# Tuning a minibinder against a HIT domain-containing protein

The target is a HIT domain-containing protein from Actinomycetes.

Target sequence: MFNHEPDGYRCPFCRVLAGIDDEANTQRDIVLRTADAAALIAPRWWPNNHGHVLVVPTAHHENLYDLPDRYGHAVHDVVRRVAVAMRDSYGCDGVSTRQHNEPAGDQDVWHHHVHVFPRYVGDDLHGSTPYERFVPG

Starting binder: MYRVRIRFSDAVERFRRMASLPFPSPEIETSTLRNYLDMDRAREAAGGDETVEIDLDMTDEEFEIFMSV

Predicted structure:
């Protein structure tokens, strides 16, 4: 058994995609939506990689293992489109993607998501600590 | 909202210049990404026409920077 979400899990991605805003995610953060996937400005940012994007299936699937091909393909297509958009709009030097499964794989939200990070020479993404973009100070 | 009629390539160059300002705010970055994606979708809906006419979702400050090139 590789599922870790608790019973009655209040999925933040399902909520924002259903029109429910909160302090972490708002409708304005949704920058692209297709039938099967969506892209959202992330609620937590790394100091040198702010404005990174989370790409999610529009249906609730906890992780990569049981993600139906339909949603996997849709997520990949949106990841590609976002990566190109970042190069063209942020002017970044490159793009990294990351996806995490289970607690040991650093997953902390129980809905499949791919991070798309704008990258810059010397940005130290892996050595830096993220912050909540809406928390003062 | 600001209504514009602009070549897609010109808009991309303006977005890149906005992102390269000495003190770009994270809000400007996310605004440029959103507007880029909206413009790209509008271009596809128009059959790939390089000249795009859309509403840009920008603050007054963002739009002034966008137009100042």

All structures and binding changes here come from computation, not experiment.

## The binder's helices against target Ala85, Asp88 and Ser89

The first design is Leu37Trp, in the binder's second helix, where leucine rests against target Val31 and Ala85. Predicted binding deteriorates sharply versus the starting binder, which remains the incumbent, the best design so far. No reliable bound arrangement emerges, perhaps because tryptophan's double ring is too large for this spot.

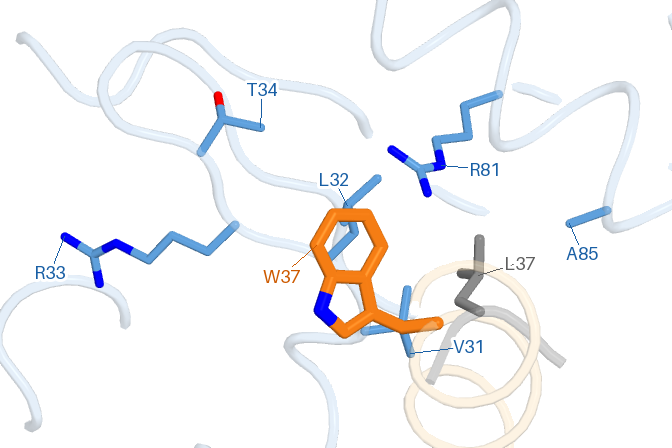
Leu37Trp near target Val31, Arg81 and Ala85, with the old side chain gray, the new one orange and target residues blue. These views use one predicted model apiece and draw its polar contacts as dashes; a bond that most other predictions lack is treated as absent in the text.

Phe15Ser replaces a first-helix ring that lies against target Ser89. Modelled binding goes down a long way. The binder has no convincing placement, and a small polar serine may fail to support either the interface or the binder's own fold.

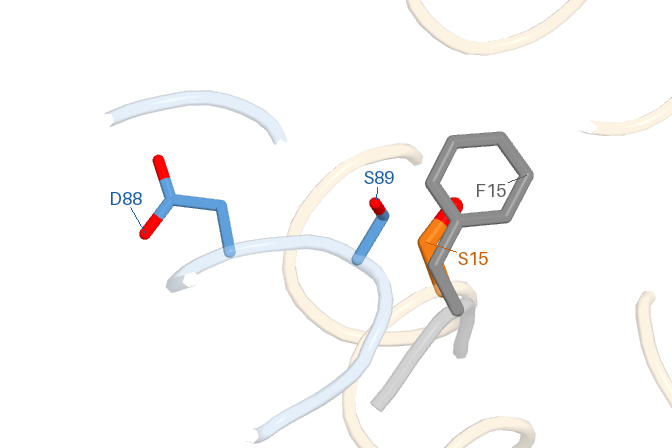
Phe15Ser beside target Asp88 and Ser89.

Tyr36Asn changes a second-helix residue that covers target Ala85, Asp88 and Ser89 and hydrogen-bonds to that aspartate. Introducing it greatly decreases predicted affinity. The complex is too uncertain to read, but asparagine is probably too short to cover the same stretch of helix.

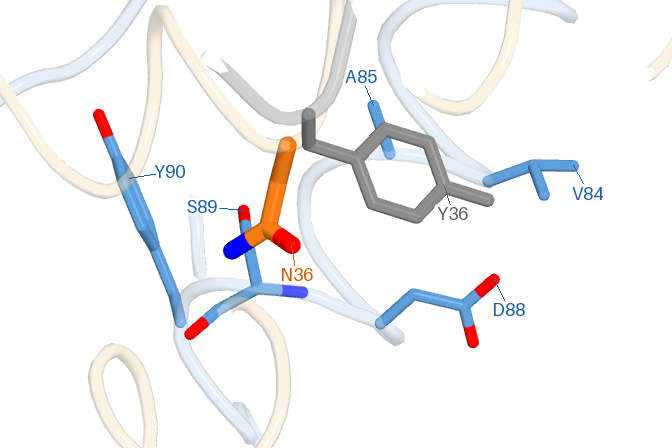
Tyr36Asn facing target Ala85, Asp88 and Ser89.

Next is Val12Ala+Pro26Val+Arg41Glu. The valine touches target Asp88, the proline meets target Trp45 and His50, and the arginine contacts target Leu32 and hydrogen-bonds to the target's Val31 backbone. With these mutations, binding appears diminished in the model. Binder Val26 keeps only target Trp45, while binder Ala12 and Glu41 hardly reach the surface. The hydrogen bond from binder Glu29 to target His50 and the salt bridge from binder Glu44 to target Arg81 also go. Any of these losses could contribute.

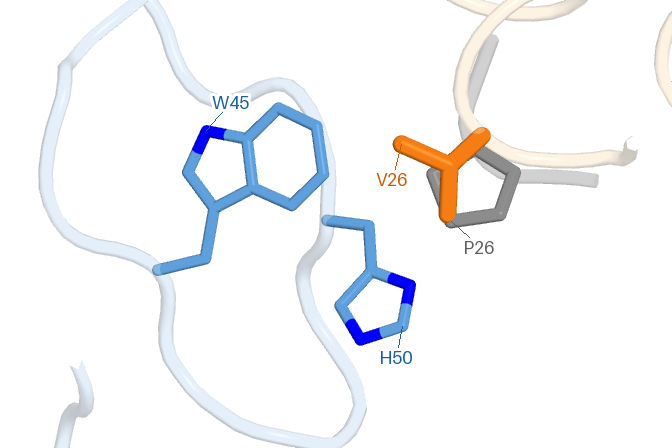
Pro26Val beside target Trp45 and His50.

Arg16Asn+Tyr36Arg alters two partners of target Asp88, the salt-bridging arginine and the hydrogen-bonding tyrosine. The computed result is much weaker binding. There is no trustworthy complex to inspect, though the new arginine apparently cannot make up for what is removed.

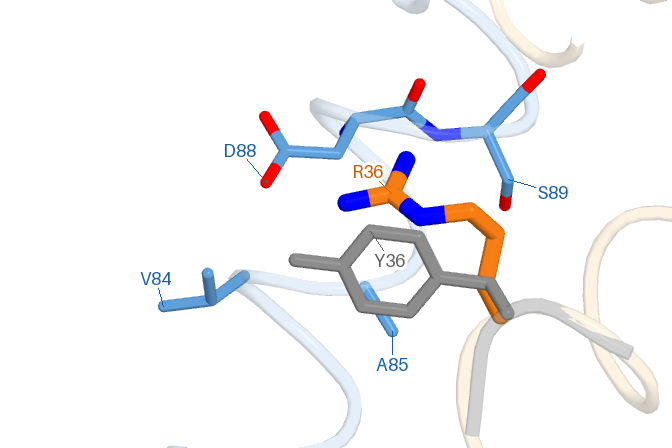
Tyr36Arg near target Ala85, Asp88 and Ser89.

## Along the second helix and around its edges

In Val12Gly+Thr32Phe+Glu44Pro, the original valine contacts target Asp88, the threonine grazes target Ser89 and Tyr90, and the glutamate pairs with target Arg81. Predicted binding deteriorates versus the incumbent. The new phenylalanine only brushes target Ser89, the salt bridge disappears, and binder Phe15, Glu29 and Arg41 lose interactions too. Glycine and proline both tend to destabilize helices, which may explain the spreading damage.

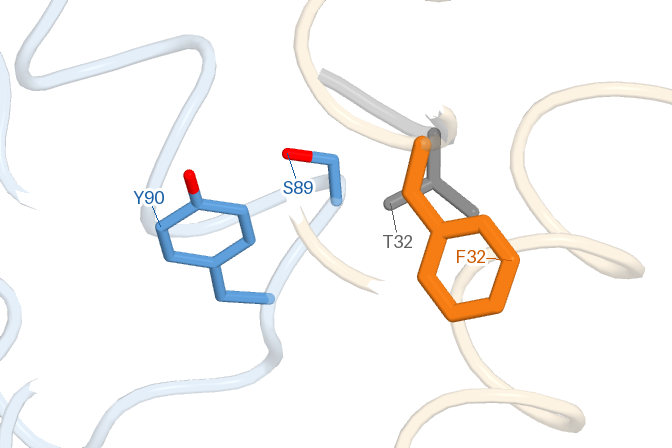
Thr32Phe next to target Ser89 and Tyr90.

Thr30Leu+Arg34Gln+Arg41Asp replaces a threonine lying on target Ile41 and Trp45, plus arginines that hydrogen-bond to the target backbone at Arg28 and Val31, respectively. Binding is predicted to drop steeply. The model finds no dependable way to seat the binder; crowding by leucine and lost backbone bonds are both plausible causes.

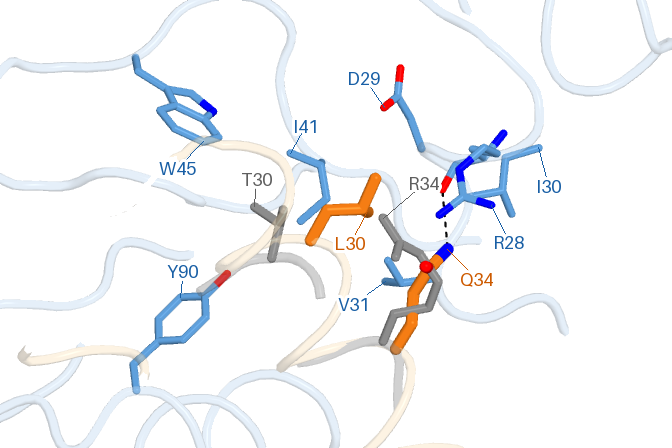
Thr30Leu+Arg34Gln among target Arg28, Val31, Ile41 and Trp45.

Tyr2Arg+Glu13Arg changes a loop residue and a first-helix residue, neither in steady contact with the target. Introducing the pair increases predicted affinity, and this design becomes the incumbent. Neither arginine makes a lasting contact, so the contacts do not explain the gain.

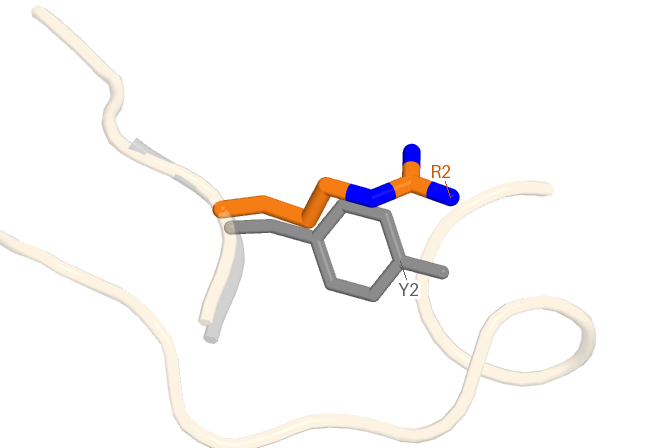
Tyr2Arg, with no target residue close enough to draw.

Val12Met+Thr32Ser+Arg41Phe swaps the valine on target Asp88, the threonine skimming target Ser89 and Tyr90, and the arginine bonded to the target's Val31 backbone. In their presence, modelled binding appears greatly diminished. The new contacts cannot be assigned reliably. Phenylalanine cannot donate arginine's side-chain hydrogen bond, but the other mutations may matter as much.

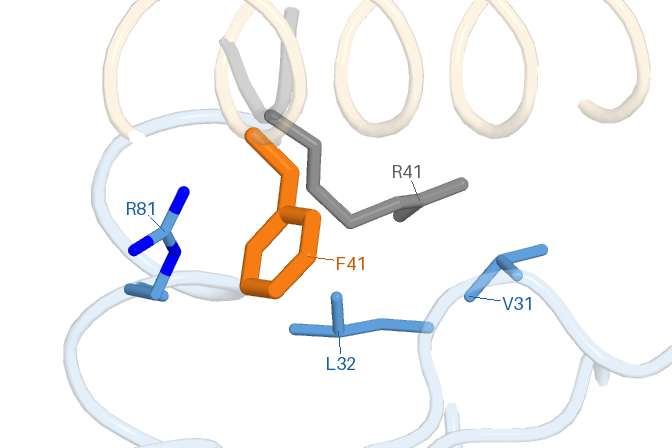
Arg41Phe near target Val31, Leu32 and Arg81.

## The target's Trp45, His50 and Tyr90 patch and its neighbors

Glu29Phe+Thr30Ala+Thr32Val alters the early part of the second helix. In the incumbent, the glutamate leans on target Tyr90, binder Thr30 meets target Ile41 and Trp45, and binder Thr32 skims target Ser89 and Tyr90. The computed result is much tighter binding, and all three mutations carry forward.

Binder Phe29 now nestles among target Ile41, Trp45, His50, Gly51 and Tyr90. Binder Ala30 makes only glancing contact, while binder Val32 settles onto target Ser89 and Tyr90. Binder Arg16 shifts its hydrogen bonding from the target backbone at Arg87 to that at Asp88 and Ser89, and binder Asp40 loses its salt bridge to target Arg81. A ring likely suits this largely aromatic patch better than a carboxylate, which is costly to bury, and alanine may give it room. No design tests these mutations separately, so the credit stays shared.

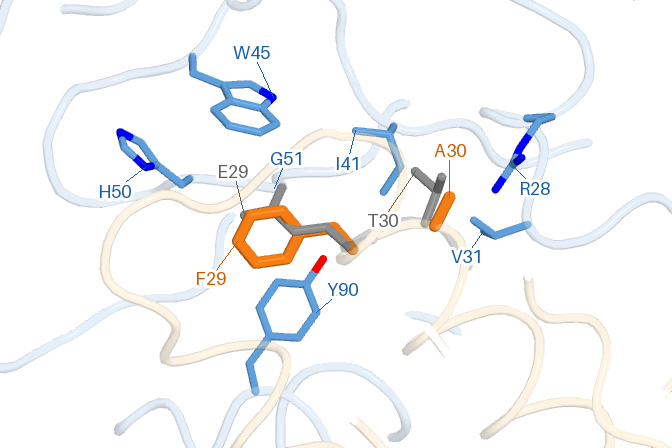
Glu29Phe+Thr30Ala with target Ile41, Trp45, His50, Gly51 and Tyr90.

Ser20Asn+Leu37Phe changes a serine with no steady target contact and a leucine that now touches target Leu32, Arg81 and Ala85. Predicted binding holds about steady, so the incumbent stays. The asparagine hydrogen-bonds to the target's Tyr90 backbone, and the phenylalanine additionally reaches target Val31 and Val82. Binder Arg16 and Val32 lose packing around target Ser89, however, which may cancel those gains.

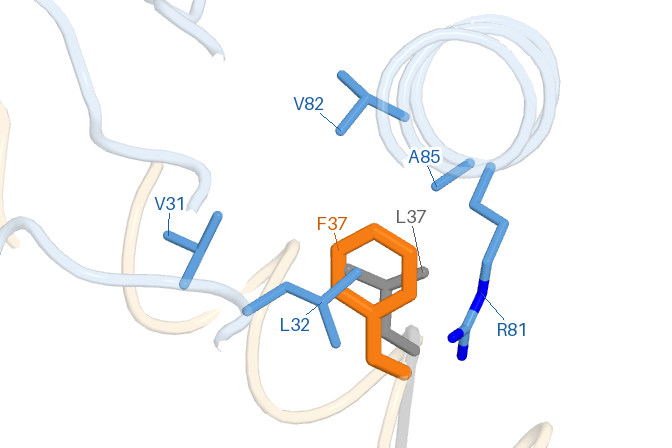
Leu37Phe among target Val31, Leu32, Arg81, Val82 and Ala85.

Phe29Leu+Leu33Ile+Glu62Lys changes the ring in the aromatic patch, a leucine on target Val31, Ala85 and Tyr90, and a third-helix glutamate paired with target Arg28. Expected binding goes down sharply. Binder Leu29 misses target Ile41 and Gly51, the isoleucine keeps its predecessor's partners and adds target Met86, and the lysine finds no steady partner. A less well filled patch and the broken salt bridge are the likeliest causes, though they cannot be separated.

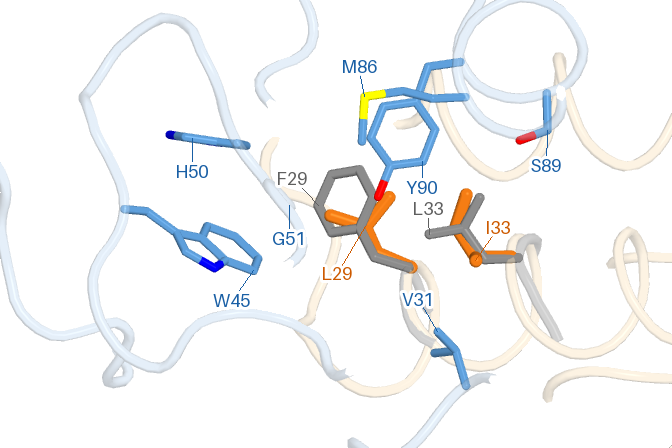
Phe29Leu+Leu33Ile near target Val31, Trp45, His50, Met86 and Tyr90.

Leu37Phe alone again replaces the leucine on target Leu32, Arg81 and Ala85. Introducing it leaves predicted affinity essentially unchanged, and it is not kept. The ring again adds target Val31 and Val82 while binder Arg16 and Val32 lose packing, so that trade does not depend on Ser20Asn. The site seems to accept a single ring without rewarding it.

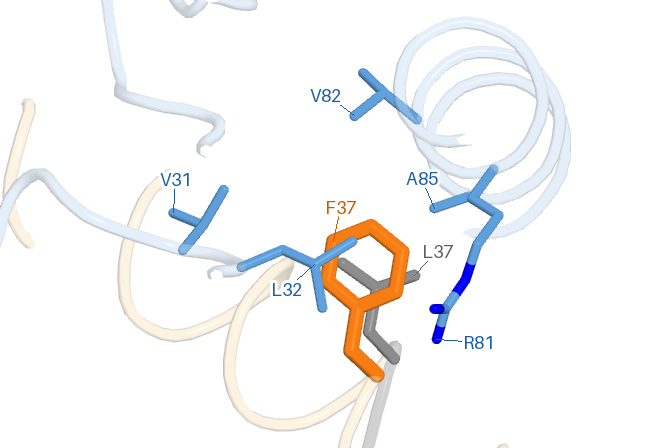
Leu37Phe beside target Val31, Leu32, Arg81, Val82 and Ala85.

## The binder's loops and the end of its first helix

Ser25Arg sits in the loop before the second helix, where serine just brushes target Trp45. With it, predicted binding appears enhanced, making this the new incumbent. The arginine also only grazes that tryptophan, but binder Pro24 now rests against it. The benefit may therefore be indirect, through a better seated loop.

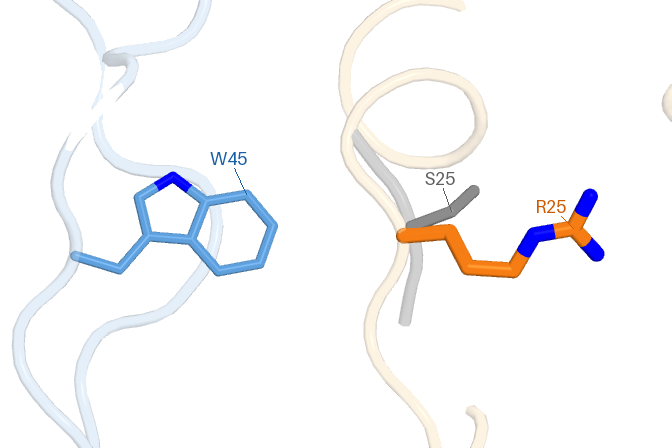
Ser25Arg beside target Trp45.

Ala19Gln enlarges a first-helix residue that sits against target Tyr90. The calculation gives much weaker binding. Glutamine keeps that contact and adds a hydrogen bond to the tyrosine's backbone, yet binder Pro24 comes off target Trp45 and His50, and binder Val32 comes off target Ser89. The longer side chain probably props the surfaces apart.

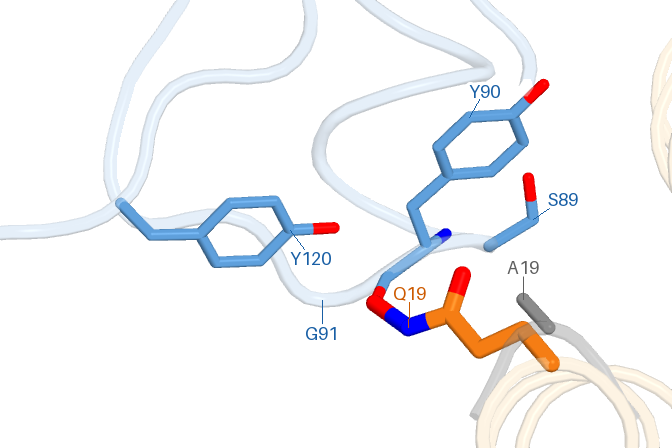
Ala19Gln near target Ser89, Tyr90, Gly91 and Tyr120.

Ser20Asn alone changes the neighboring serine, which has no lasting target contact. Modelled binding holds roughly steady versus the incumbent, which is retained. The hydrogen bond to the target's Tyr90 backbone forms again, but may do little more than replace bonds to water.

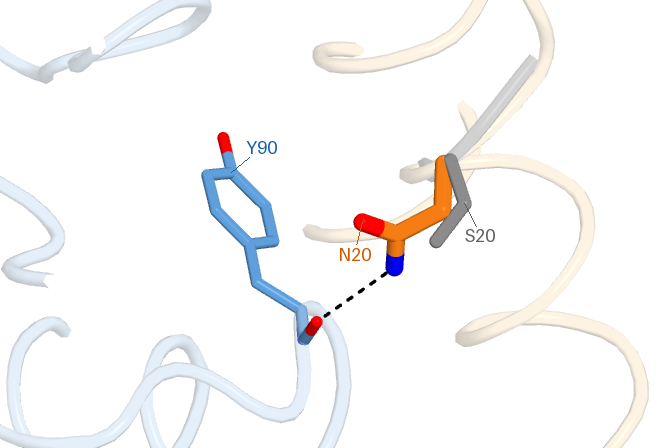
Ser20Asn beside target Tyr90.

Leu56Phe changes a loop residue that does not steadily touch the target. Predicted binding more or less stays put, and the mutation is not carried forward. The phenylalanine likewise finds no target partner, presumably because it is too far away.

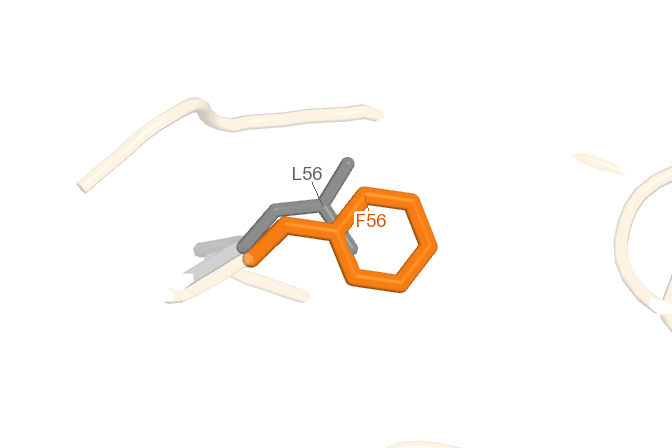
Leu56Phe, with no target residue within drawing range.

## What this target wants from a binder

The best design overall carries Tyr2Arg+Glu13Arg+Ser25Arg+Glu29Phe+Thr30Ala+Thr32Val. It is predicted to bind far better than the starting binder, with a confidently modelled interface.

Final sequence: MRRVRIRFSDAVRRFRRMASLPFPRPEIFASVLRNYLDMDRAREAAGGDETVEIDLDMTDEEFEIFMSV

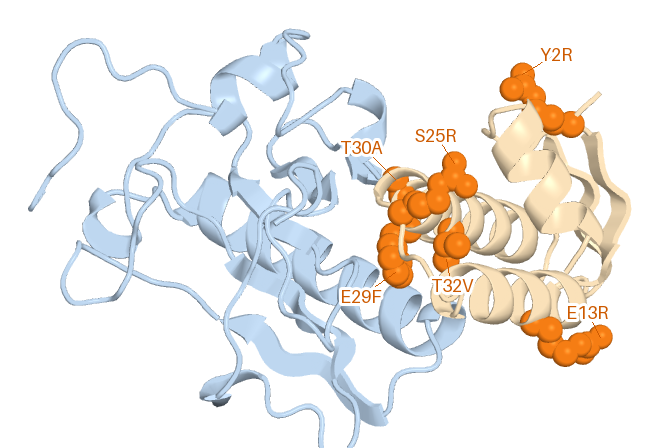
The whole final complex, with the target pale blue, the binder pale orange and side chains that differ from the start as orange spheres.

The predictions favor a largely hydrophobic face on the binder's second helix. Binder Phe29 fills the patch around target Trp45, His50 and Tyr90, accompanied by a small binder Ala30 and a nonpolar binder Val32. Binder Leu33, Tyr36 and Leu37 cover the surface around target Ala85. At the edge, the models prefer a small side chain at binder position 19 and a loop that lays binder Pro24 and Pro26 against target Trp45.

Around that core, the favored design keeps polar anchors: binder Arg16 and Tyr36 on target Asp88, binder Arg34 on the target backbone, and binder Asp57 and Glu62 on target Arg28. The predictions also favor arginines at binder positions 2 and 13, tested only together, and at 25, although none grips the target.

They disfavor replacing binder Phe15 or Tyr36 with small polar residues, and placing tryptophan at binder position 37 or glutamine at 19. Combinations that put glycine and proline within the helices, or that replace binder Val12 or Arg41, also fare poorly. An added hydrogen bond or a larger ring brings no predicted gain here when existing packing is lost in exchange.